Mutating a minibinder against a Zoogloea 4Fe-4S binding protein

Target, a 4Fe-4S binding protein from Zoogloea, or possibly one domain of it: MLIVDDERCVHRLTTVATCHACVDSCPTGAWSLKADGLEFEPGQCDGCGLCVPACPTGALALAQPPELPLHRGTLDLACERTTGPGIRLPCAHALSEARLLGLQRNGLRRLIVRTGDCSACPRGTAVRLPERVDAVNRVLQRAGAATISLMAADEALATEPPRRGFLAGLLARPAALLSTTPPPEPDTRRAALQGLAARGVRSGLWAVELDAQRCDGCALCARLCPEGAIDWLEGDREAGLCLHMERCVGCGICVDACAQQALKPGKAGCGAPGAVFRQANCSACGARFRHLGTTAPRHCPVCRTRTRRPDRLVVD

Starting binder, 66 residues: DRREAFQERYEHIKERARRYYEKKGYTPDEVEHLVNYIFGYRFGEFYKELLTMSDEELDAFFESLA

Co-folded model of the target and the binder:
């Protein structure tokens, strides 16, 4: 059912990551964050799919994504716990930005979501579909494209909940749990952004904000960014960070890795200023160094005063 | 939690570098340059090694830069 590519997980990309999005979205405790990274207990998974859109780096996918046929621009979804019309999903809130954008490109205009009282559901803390539709619509509106109208409908619950659990998944899906077949279609934040870029849309869906006064220019964030959303650019007299937030998937690696705490989550579609540093290379030792003036010194502070190196002086 | 451990380790390394160069008798400007060279230019390059080094290995590393 759930395909896990842990090589894409932020915890496999760097040891400083703190992401727990899959843990927070899981209503059954199938995910836990340990000292060594994330652990997944398949026997605890109910197959709701809420962790898939929550994962920023595409480490999670459904082996069998549901088909979502449109009828005259309408998609009518129902939570599996309800009675009545609609395409039944384990949870209707598991629909990602990538799926929304793909559906919109194929003519989606009205999205109907039929649920019971989600505040009384164990999944209720992970229901983020309205927020995703709002974010997608802001980008669509800026692009002059048709937006998606989200309509919520309260429905009566079935008297018996659907049979879900480890045995149903195990009996029906032992090969799927261990499948080596890649997912047939990308359902990832990267795919959402690539789809926007292919349509000429330069607005992203996620962002970080840089405080240039806190930044020390170590460039670790640029080295670690899996999407190239932060670049370290070198010039003759200046270097700095350049932010390309249309590529940002909101994974938080750069925020976690910034020892100066110069990065925080930001709003997509706002300006994303970088940081600029005056620099030079020492003519004597080649070491790069910073300076504040308009004219770069020829030597770094150490080489400027080499005859004063303390290890050549009398014993302490 | 994990971020706190990283920050504590980072500050430990930085403070140890500062004290190392101060004890060697470098001027405040030289100490600032050497520490900034490590943490402003080389930290992204060596962060994995720096985070795992013993205090003795850190001192040897600081020696090698000066």
């Amino acid at each position: 059912m759930l395909i896990v590519d842990d090589e894409r997980c932020v915890h496999r990309l760097t040891t400083v990551a703190t992401c727990h999005a899959c843990v927070d979205s899981c209503p059954t405790g199938a995910w836990s964050l340990k000292a060594d990274g994330l652990e997944f207990e398949p026997g605890q998974c109910d197959g709701c799919g809420l962790c898939v859109p929550a994962c920023p780096t595409g480490a999670l996918a459904l082996a069998q994504p549901p088909e979502l046929p449109l009828h005259r621009g309408t998609l009518d979804l129902a939570c599996e716990r309800t009675t009545g019309p609609g395409i039944r999903l384990p949870c209707a809130h598991a629909l990602s930005e990538a799926r929304l954008l793909g559906l919109q490109r194929n003519g989606l205009r009205r999205l109907i979501v039929r649920t019971g009282d989600c505040s009384a559901c164990p999944r209720g803390t992970a229901v983020r579909l309205p927020e995703r539709v709002d974010a997608v619509n802001r980008v669509l509106q800026r692009a002059g494209a048709a937006t998606i109208s989200l309509m919520a409908a309260d429905e009566a619950l079935a008297t018996e909940p659907p049979r879900r659990g480890f045995l149903a998944g195990l009996l029906a899906r032992p090969a799927a749990l261990l499948s080596t077949t890649p997912p047939p279609e990308p359902d990832t934040r990267r795919a959402a952004l690539q789809g926007l870029a292919a349509r000429g849309v330069r607005s992203g869906l996620w962002a970080v904000e840089l405080d240039a006064q806190r930044c020390d220019g170590c460039a670790l964030c640029a080295r670690l960014c899996p999407e190239g959303a932060i670049d370290w650019l070198e010039g003759d007299r200046e270097a700095g960070l350049c932010l390309h937030m249309e590529r940002c998937v909101g994974c938080g690696i750069c925020v976690d890795a910034c020892a100066q705490q110069a990065l925080k989550p930001g709003k997509a579609g706002c300006g994303a200023p970088g940081a600029v540093f005056r620099q030079a290379n020492c003519s004597a030792c080649g070491a790069r160094f910073r300076h504040l003036g308009t004219t770069a010194p020829r030597h770094c502070p150490v080489c400027r005063t080499r005859t004063r190196r303390p290890d050549r002086l009398v014993v302490d | 939690d994990r971020r706190e451990a990283f920050q504590e380790r980072y500050e430990h390394i930085k403070e140890r570098a500062r004290r190392y160069y101060e004890k060697k008798g470098y001027t405040p400007d030289e100490v600032e340059h050497l520490v900034n060279y490590i943490f402003g230019y080389r930290f992204g390059e060596f962060y994995k090694e720096l985070l795992t080094m013993s205090d003795e290995e850190l001192d040897a590393f600081f020696e090698s830069l000066a």

The site has two main parts. Binder helix 1 lies against target His11, Val16, Ala17 and the stretch from Val255 to Gln260. Binder helix 2 meets target Cys218, Leu220, Arg288, Arg290 and Val302. All structures and binding changes here are computed predictions, not observations. Each variant is made from the baseline, the best design so far, and compared with it.

1. Valine goes in place of Tyr26, a binder loop residue that grazes target Arg309. Predicted affinity stands about level with that of the baseline, which stays. Val26 rests against target Thr305, apparently trading one peripheral contact for another.

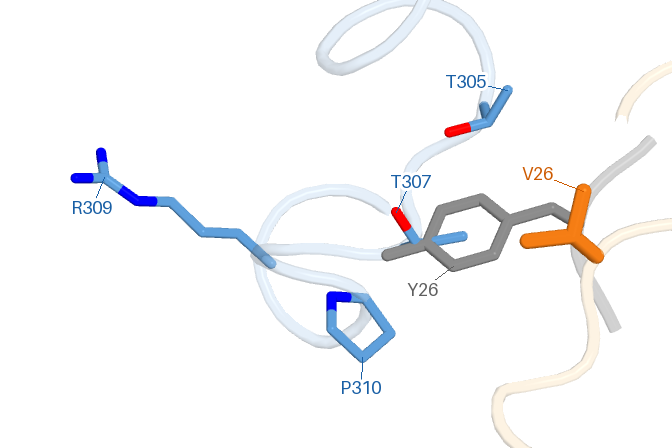
Valine (orange) in place of binder Tyr26 (gray), with target Thr305, Thr307, Arg309 and Pro310 (blue). Dashes in these pictures mark polar contacts in a single prediction; a bond that most other predictions lack is treated as absent in the text.

2. Today's variant has leucine in place of Asp29, a helix 2 residue with no lasting target contact. Predicted call: reduces binding. Leu29 meets target Cys285 and Val302, but the binder shifts and loses hydrogen bonds to target Gln260 and Arg290. The added hydrophobic contact probably does not repay that loss.

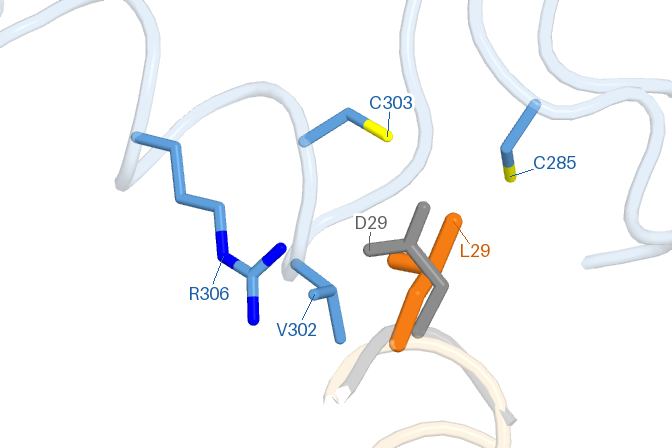
Leucine in place of binder Asp29, the old binder overlaid on the new pose, with target Cys285, Val302, Cys303 and Arg306.

3. Tyrosine goes in place of Lys23, which brushes target Asp316 from helix 1. The likely effect, as modelled, is that binding gets neither stronger nor weaker, and the baseline stays. Tyr23 finds no steady partner, suggesting that this position contributes little.

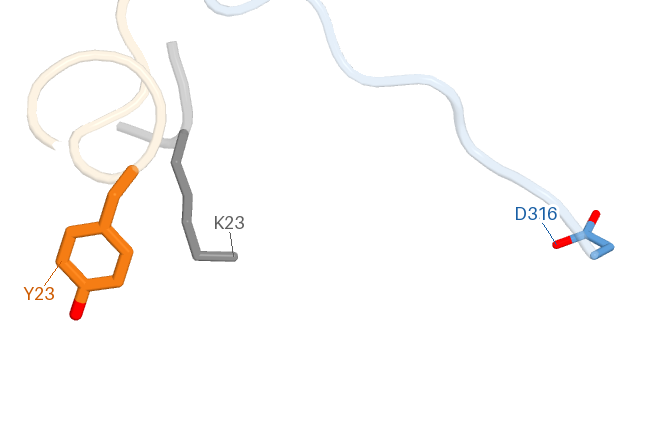
Tyrosine in place of binder Lys23, with target Asp316.

4. Glutamine goes in place of Gly44, which skims target Cys218, Leu220 and Arg223 from helix 2. Predicted affinity stands roughly level with the baseline's, so glycine stays. Gln44 lies against target Cys218, Ala219 and Leu220, and its backbone hydrogen-bonds to target Arg223. The cost of confining a flexible polar side chain may cancel these gains.

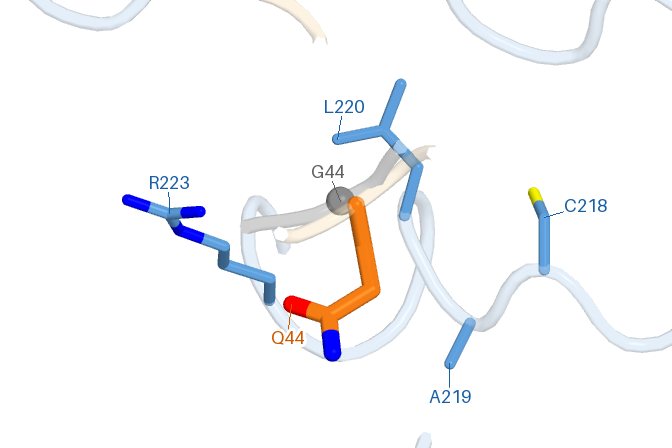
Glutamine in place of binder Gly44, with target Cys218, Ala219, Leu220 and Arg223.

5. Today's mutation is tyrosine in place of Arg2, which hydrogen-bonds from helix 1 to target His11 and the backbone of target Ala17. Predicted call: reduces binding. Tyr2 instead bonds to the target backbone at Lys34, Ala35 and Gly37, leaning on Ala35. These partners seem a poor substitute for arginine's.

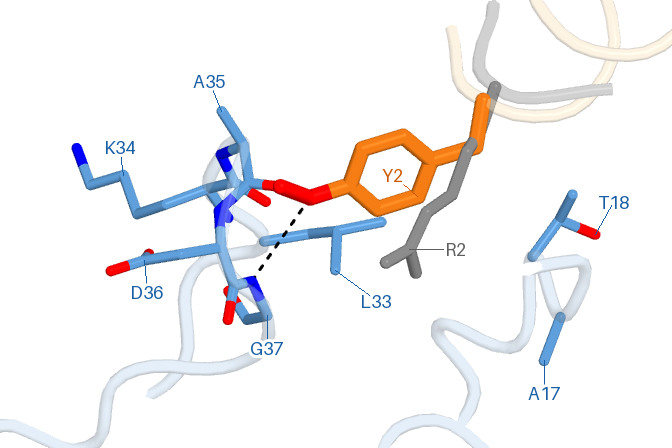
Tyrosine in place of binder Arg2, with target Ala17, Lys34, Ala35 and Gly37.

6. Histidine goes in place of Arg3, which lies along target Val255 and Asp256 and hydrogen-bonds to the former's backbone. The expected effect is that binding gets weaker. His3 touches target Asp256 and bonds to its backbone, while binder Gln7 and Gly40 lose their bonds to target Ala259 and Arg290. A shorter, mostly neutral side chain probably suits this acidic spot less well.

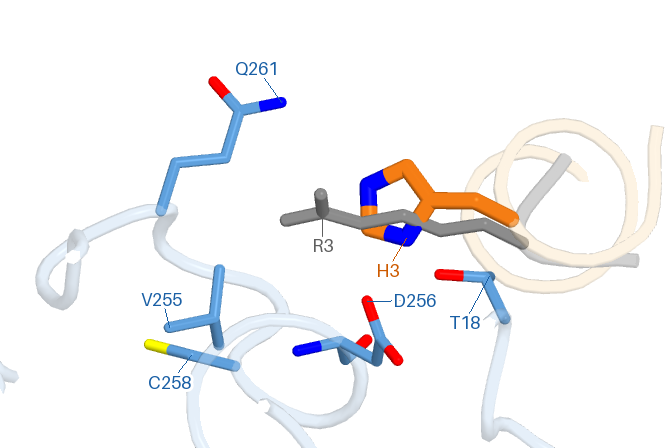
Histidine in place of binder Arg3, with target Val255, Asp256 and Cys258.

7. Glutamate goes in place of Arg2, the partner of target His11 and Ala17. Predicted affinity stands below that of the baseline. Glu2 makes only glancing contacts and keeps neither hydrogen bond. Together with the tyrosine variant, this suggests that arginine's reach and hydrogen-bond donors matter here.

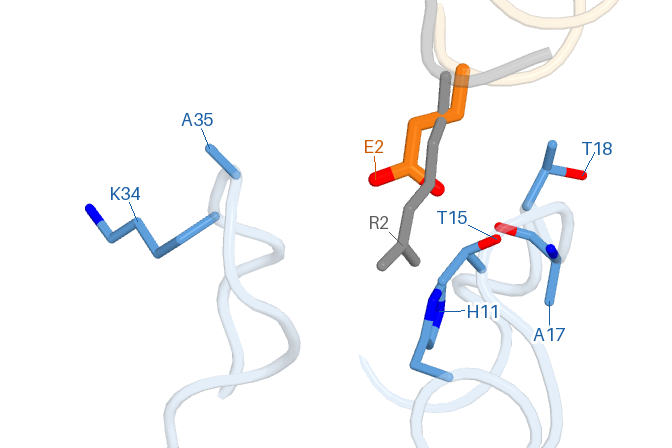
Glutamate in place of binder Arg2, with target His11, Ala17, Lys34 and Ala35.

8. Today's variant puts arginine in place of Lys23, which only just reaches target Asp316. Predicted call: does little or nothing to binding, so lysine stays. Arg23, like tyrosine before it, holds no steady contact, so charge here appears unimportant.

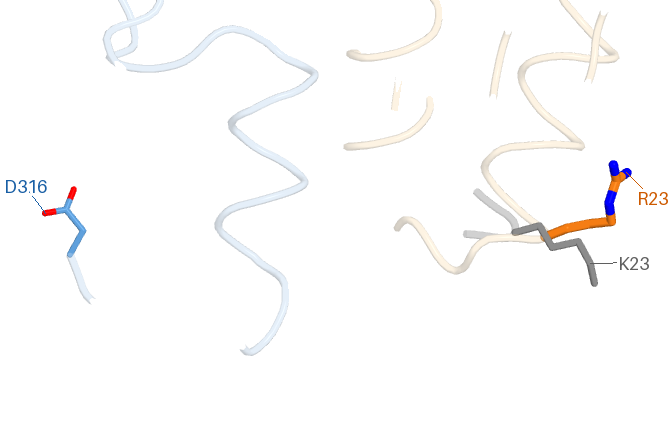
Arginine in place of binder Lys23, with target Asp316.

9. Glutamine goes in place of Leu65, a helix 3 residue without a stable target contact. The expected effect is that binding gets stronger, and this becomes the baseline. Gln65 has no stable contact either. Elsewhere, binder Glu30 meets target Val302 and binder Tyr41 hydrogen-bonds to target Gln279, while binder Gly40 loses its backbone bond to target Cys218. The effect may be indirect, since contacts at position 65 do not explain it.

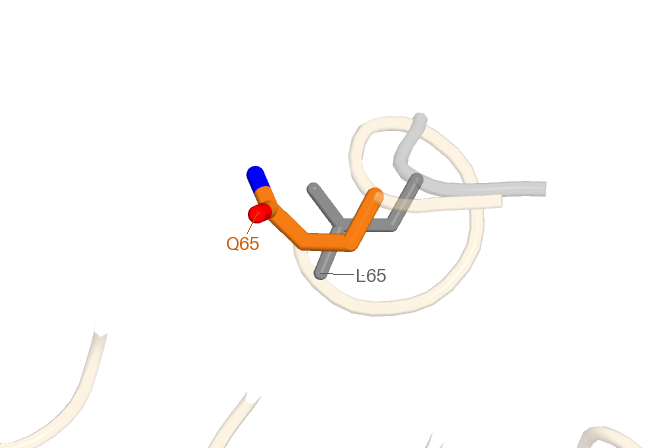
Glutamine in place of binder Leu65, with no target residue near enough to draw.

10. Phenylalanine goes in place of Tyr10 on helix 1, which now hydrogen-bonds to target Asp216 and Gln260 and rests on target Ala259. Predicted affinity stands far below that of the baseline. Phe10 keeps the packing but lacks the hydroxyl that makes the bonds, pointing to that group as an anchor.

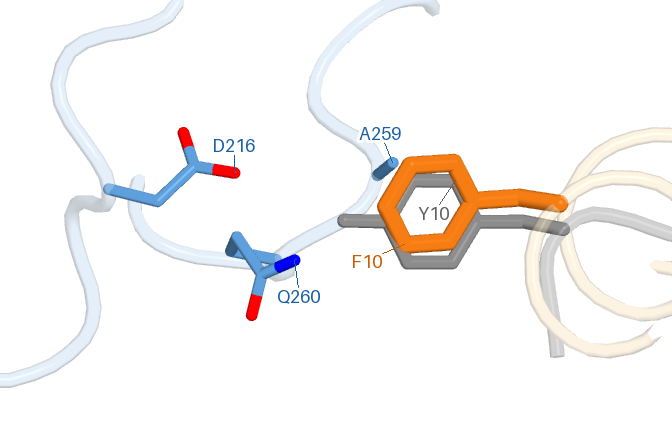
Phenylalanine in place of binder Tyr10, with target Asp216, Ala259 and Gln260.

11. Today's mutation is methionine in place of Glu45, which lies against target Arg223 from helix 2. Predicted call: reduces binding. Met45 still touches that arginine, but binder Tyr41 loses its contacts with target Gln279, Arg288 and Phe289. Both this loosening and the removal of a complementary charge may contribute.

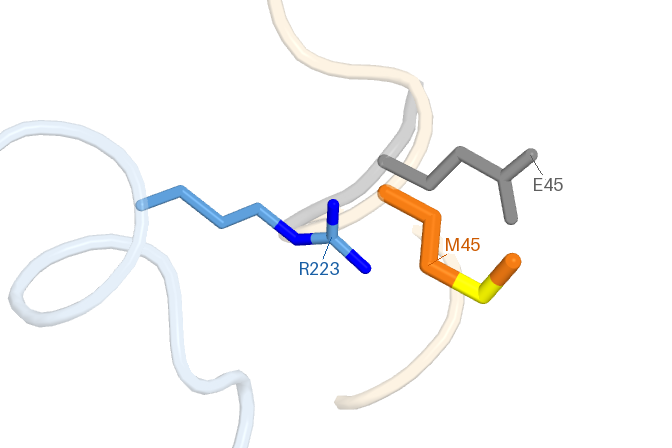
Methionine in place of binder Glu45, with target Arg223.

12. Asparagine goes in place of Gly40 on helix 2, whose backbone hydrogen-bonds to target Arg290. The expected effect is that binding gets much stronger, and the variant becomes the baseline. Asn40 keeps the bond and sets its side chain against the same arginine, plausibly filling space that glycine leaves empty. It may also make the helix less flexible.

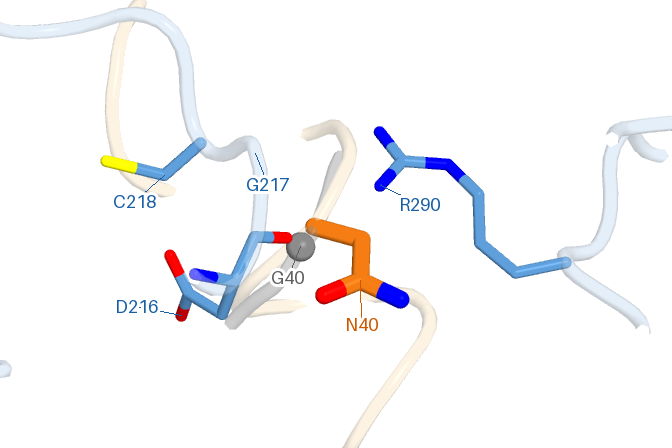
Asparagine in place of binder Gly40, with target Asp216, Gly217, Cys218 and Arg290.

13. Tyrosine goes in place of Glu45, still beside target Arg223. Predicted affinity stands far below the baseline's. The binder cannot be placed reliably, so its new contacts are unknown. Lost negative charge would fit both this result and methionine's, and the ring's bulk may add to the cost.

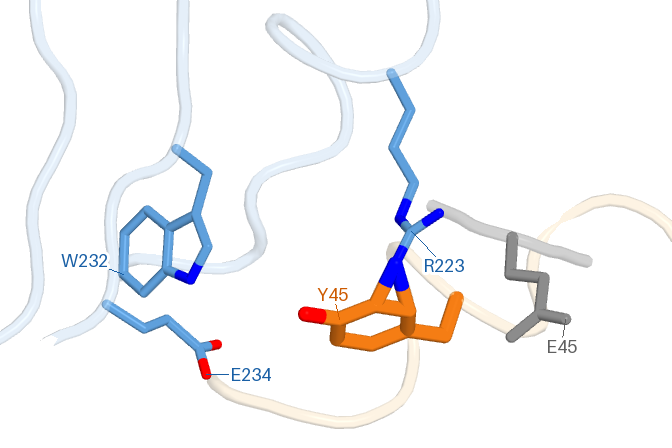
Tyrosine in place of binder Glu45, with target Arg223, Trp232 and Glu234.

14. Today's variant has arginine in place of Glu30 on helix 2. The glutamate touches target Val302, hydrogen-bonds to target Thr305 and forms a salt bridge with target Arg306. Predicted call: greatly reduces binding. Arg30 keeps the valine contact but loses both polar links and brings a positive charge near target Arg306, probably turning attraction into repulsion.

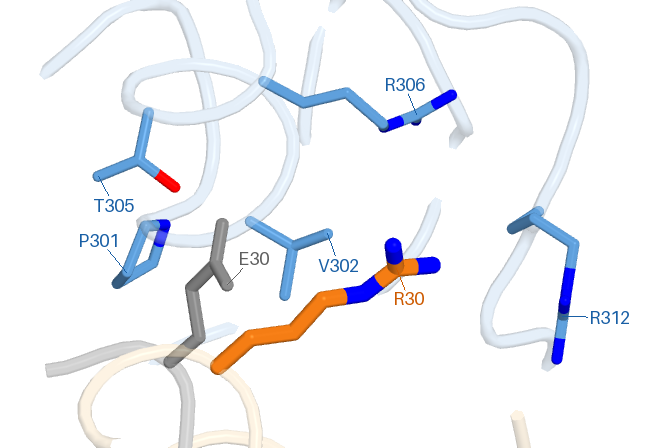
Arginine in place of binder Glu30, with target Val302, Thr305 and Arg306.

15. Tyrosine goes in place of Phe6, which nestles among target Val16, Ala257 and Ala259 from helix 1. The expected effect is that binding gets stronger, and the mutation is kept. Tyr6 preserves the packing and adds a hydrogen bond to the backbone of target Ala257, the likely source of the gain.

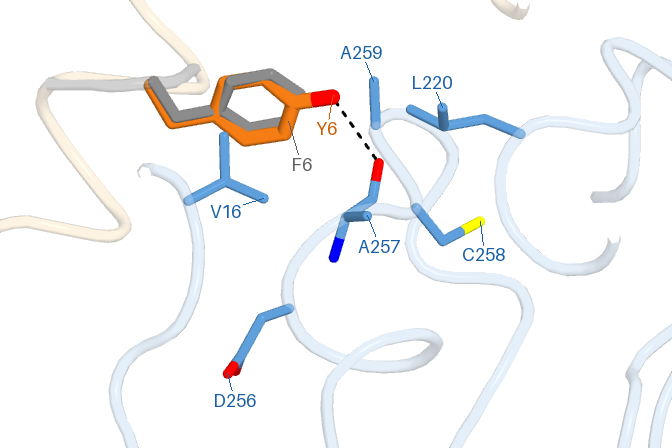
Tyrosine in place of binder Phe6, with target Val16, Ala257 and Ala259.

The best design carries glutamine in place of Leu65, asparagine in place of Gly40 and tyrosine in place of Phe6. It is predicted to bind far better than the start, with a confidently modelled interface.

Final binder: DRREAYQERYEHIKERARRYYEKKGYTPDEVEHLVNYIFNYRFGEFYKELLTMSDEELDAFFESQA

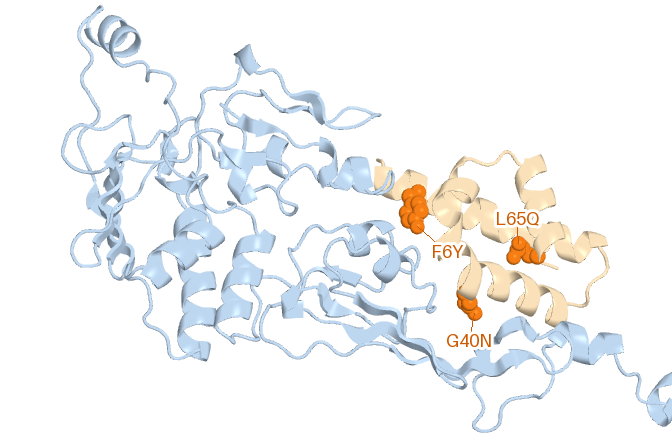
The final complex, with the target pale blue, the binder pale orange and the side chains that differ from the start as orange spheres.

On binder helix 1, the predictions favor arginines at 2 and 3, which reach the target backbone, and tyrosines at 6 and 10, which pair ring packing with hydrogen bonds. On helix 2, they favor asparagine at 40 against target Arg290, and glutamates at 30 and 45 near target Arg306 and Arg223. Away from the interface, they prefer glutamine to leucine at 65, for unclear reasons. Binder Gln7, His33, Leu34, Tyr41, Phe43 and Tyr47 also line the final interface, though no variant tests them.

The predictions argue against replacing binder Arg2 or Arg3, removing the hydroxyl at 10, reversing the charge at 30, or swapping the acids at 29 and 45 for hydrophobic or aromatic side chains. The mutations tried at 23, 26 and 44 make little difference, and extra contact alone does not ensure stronger predicted binding.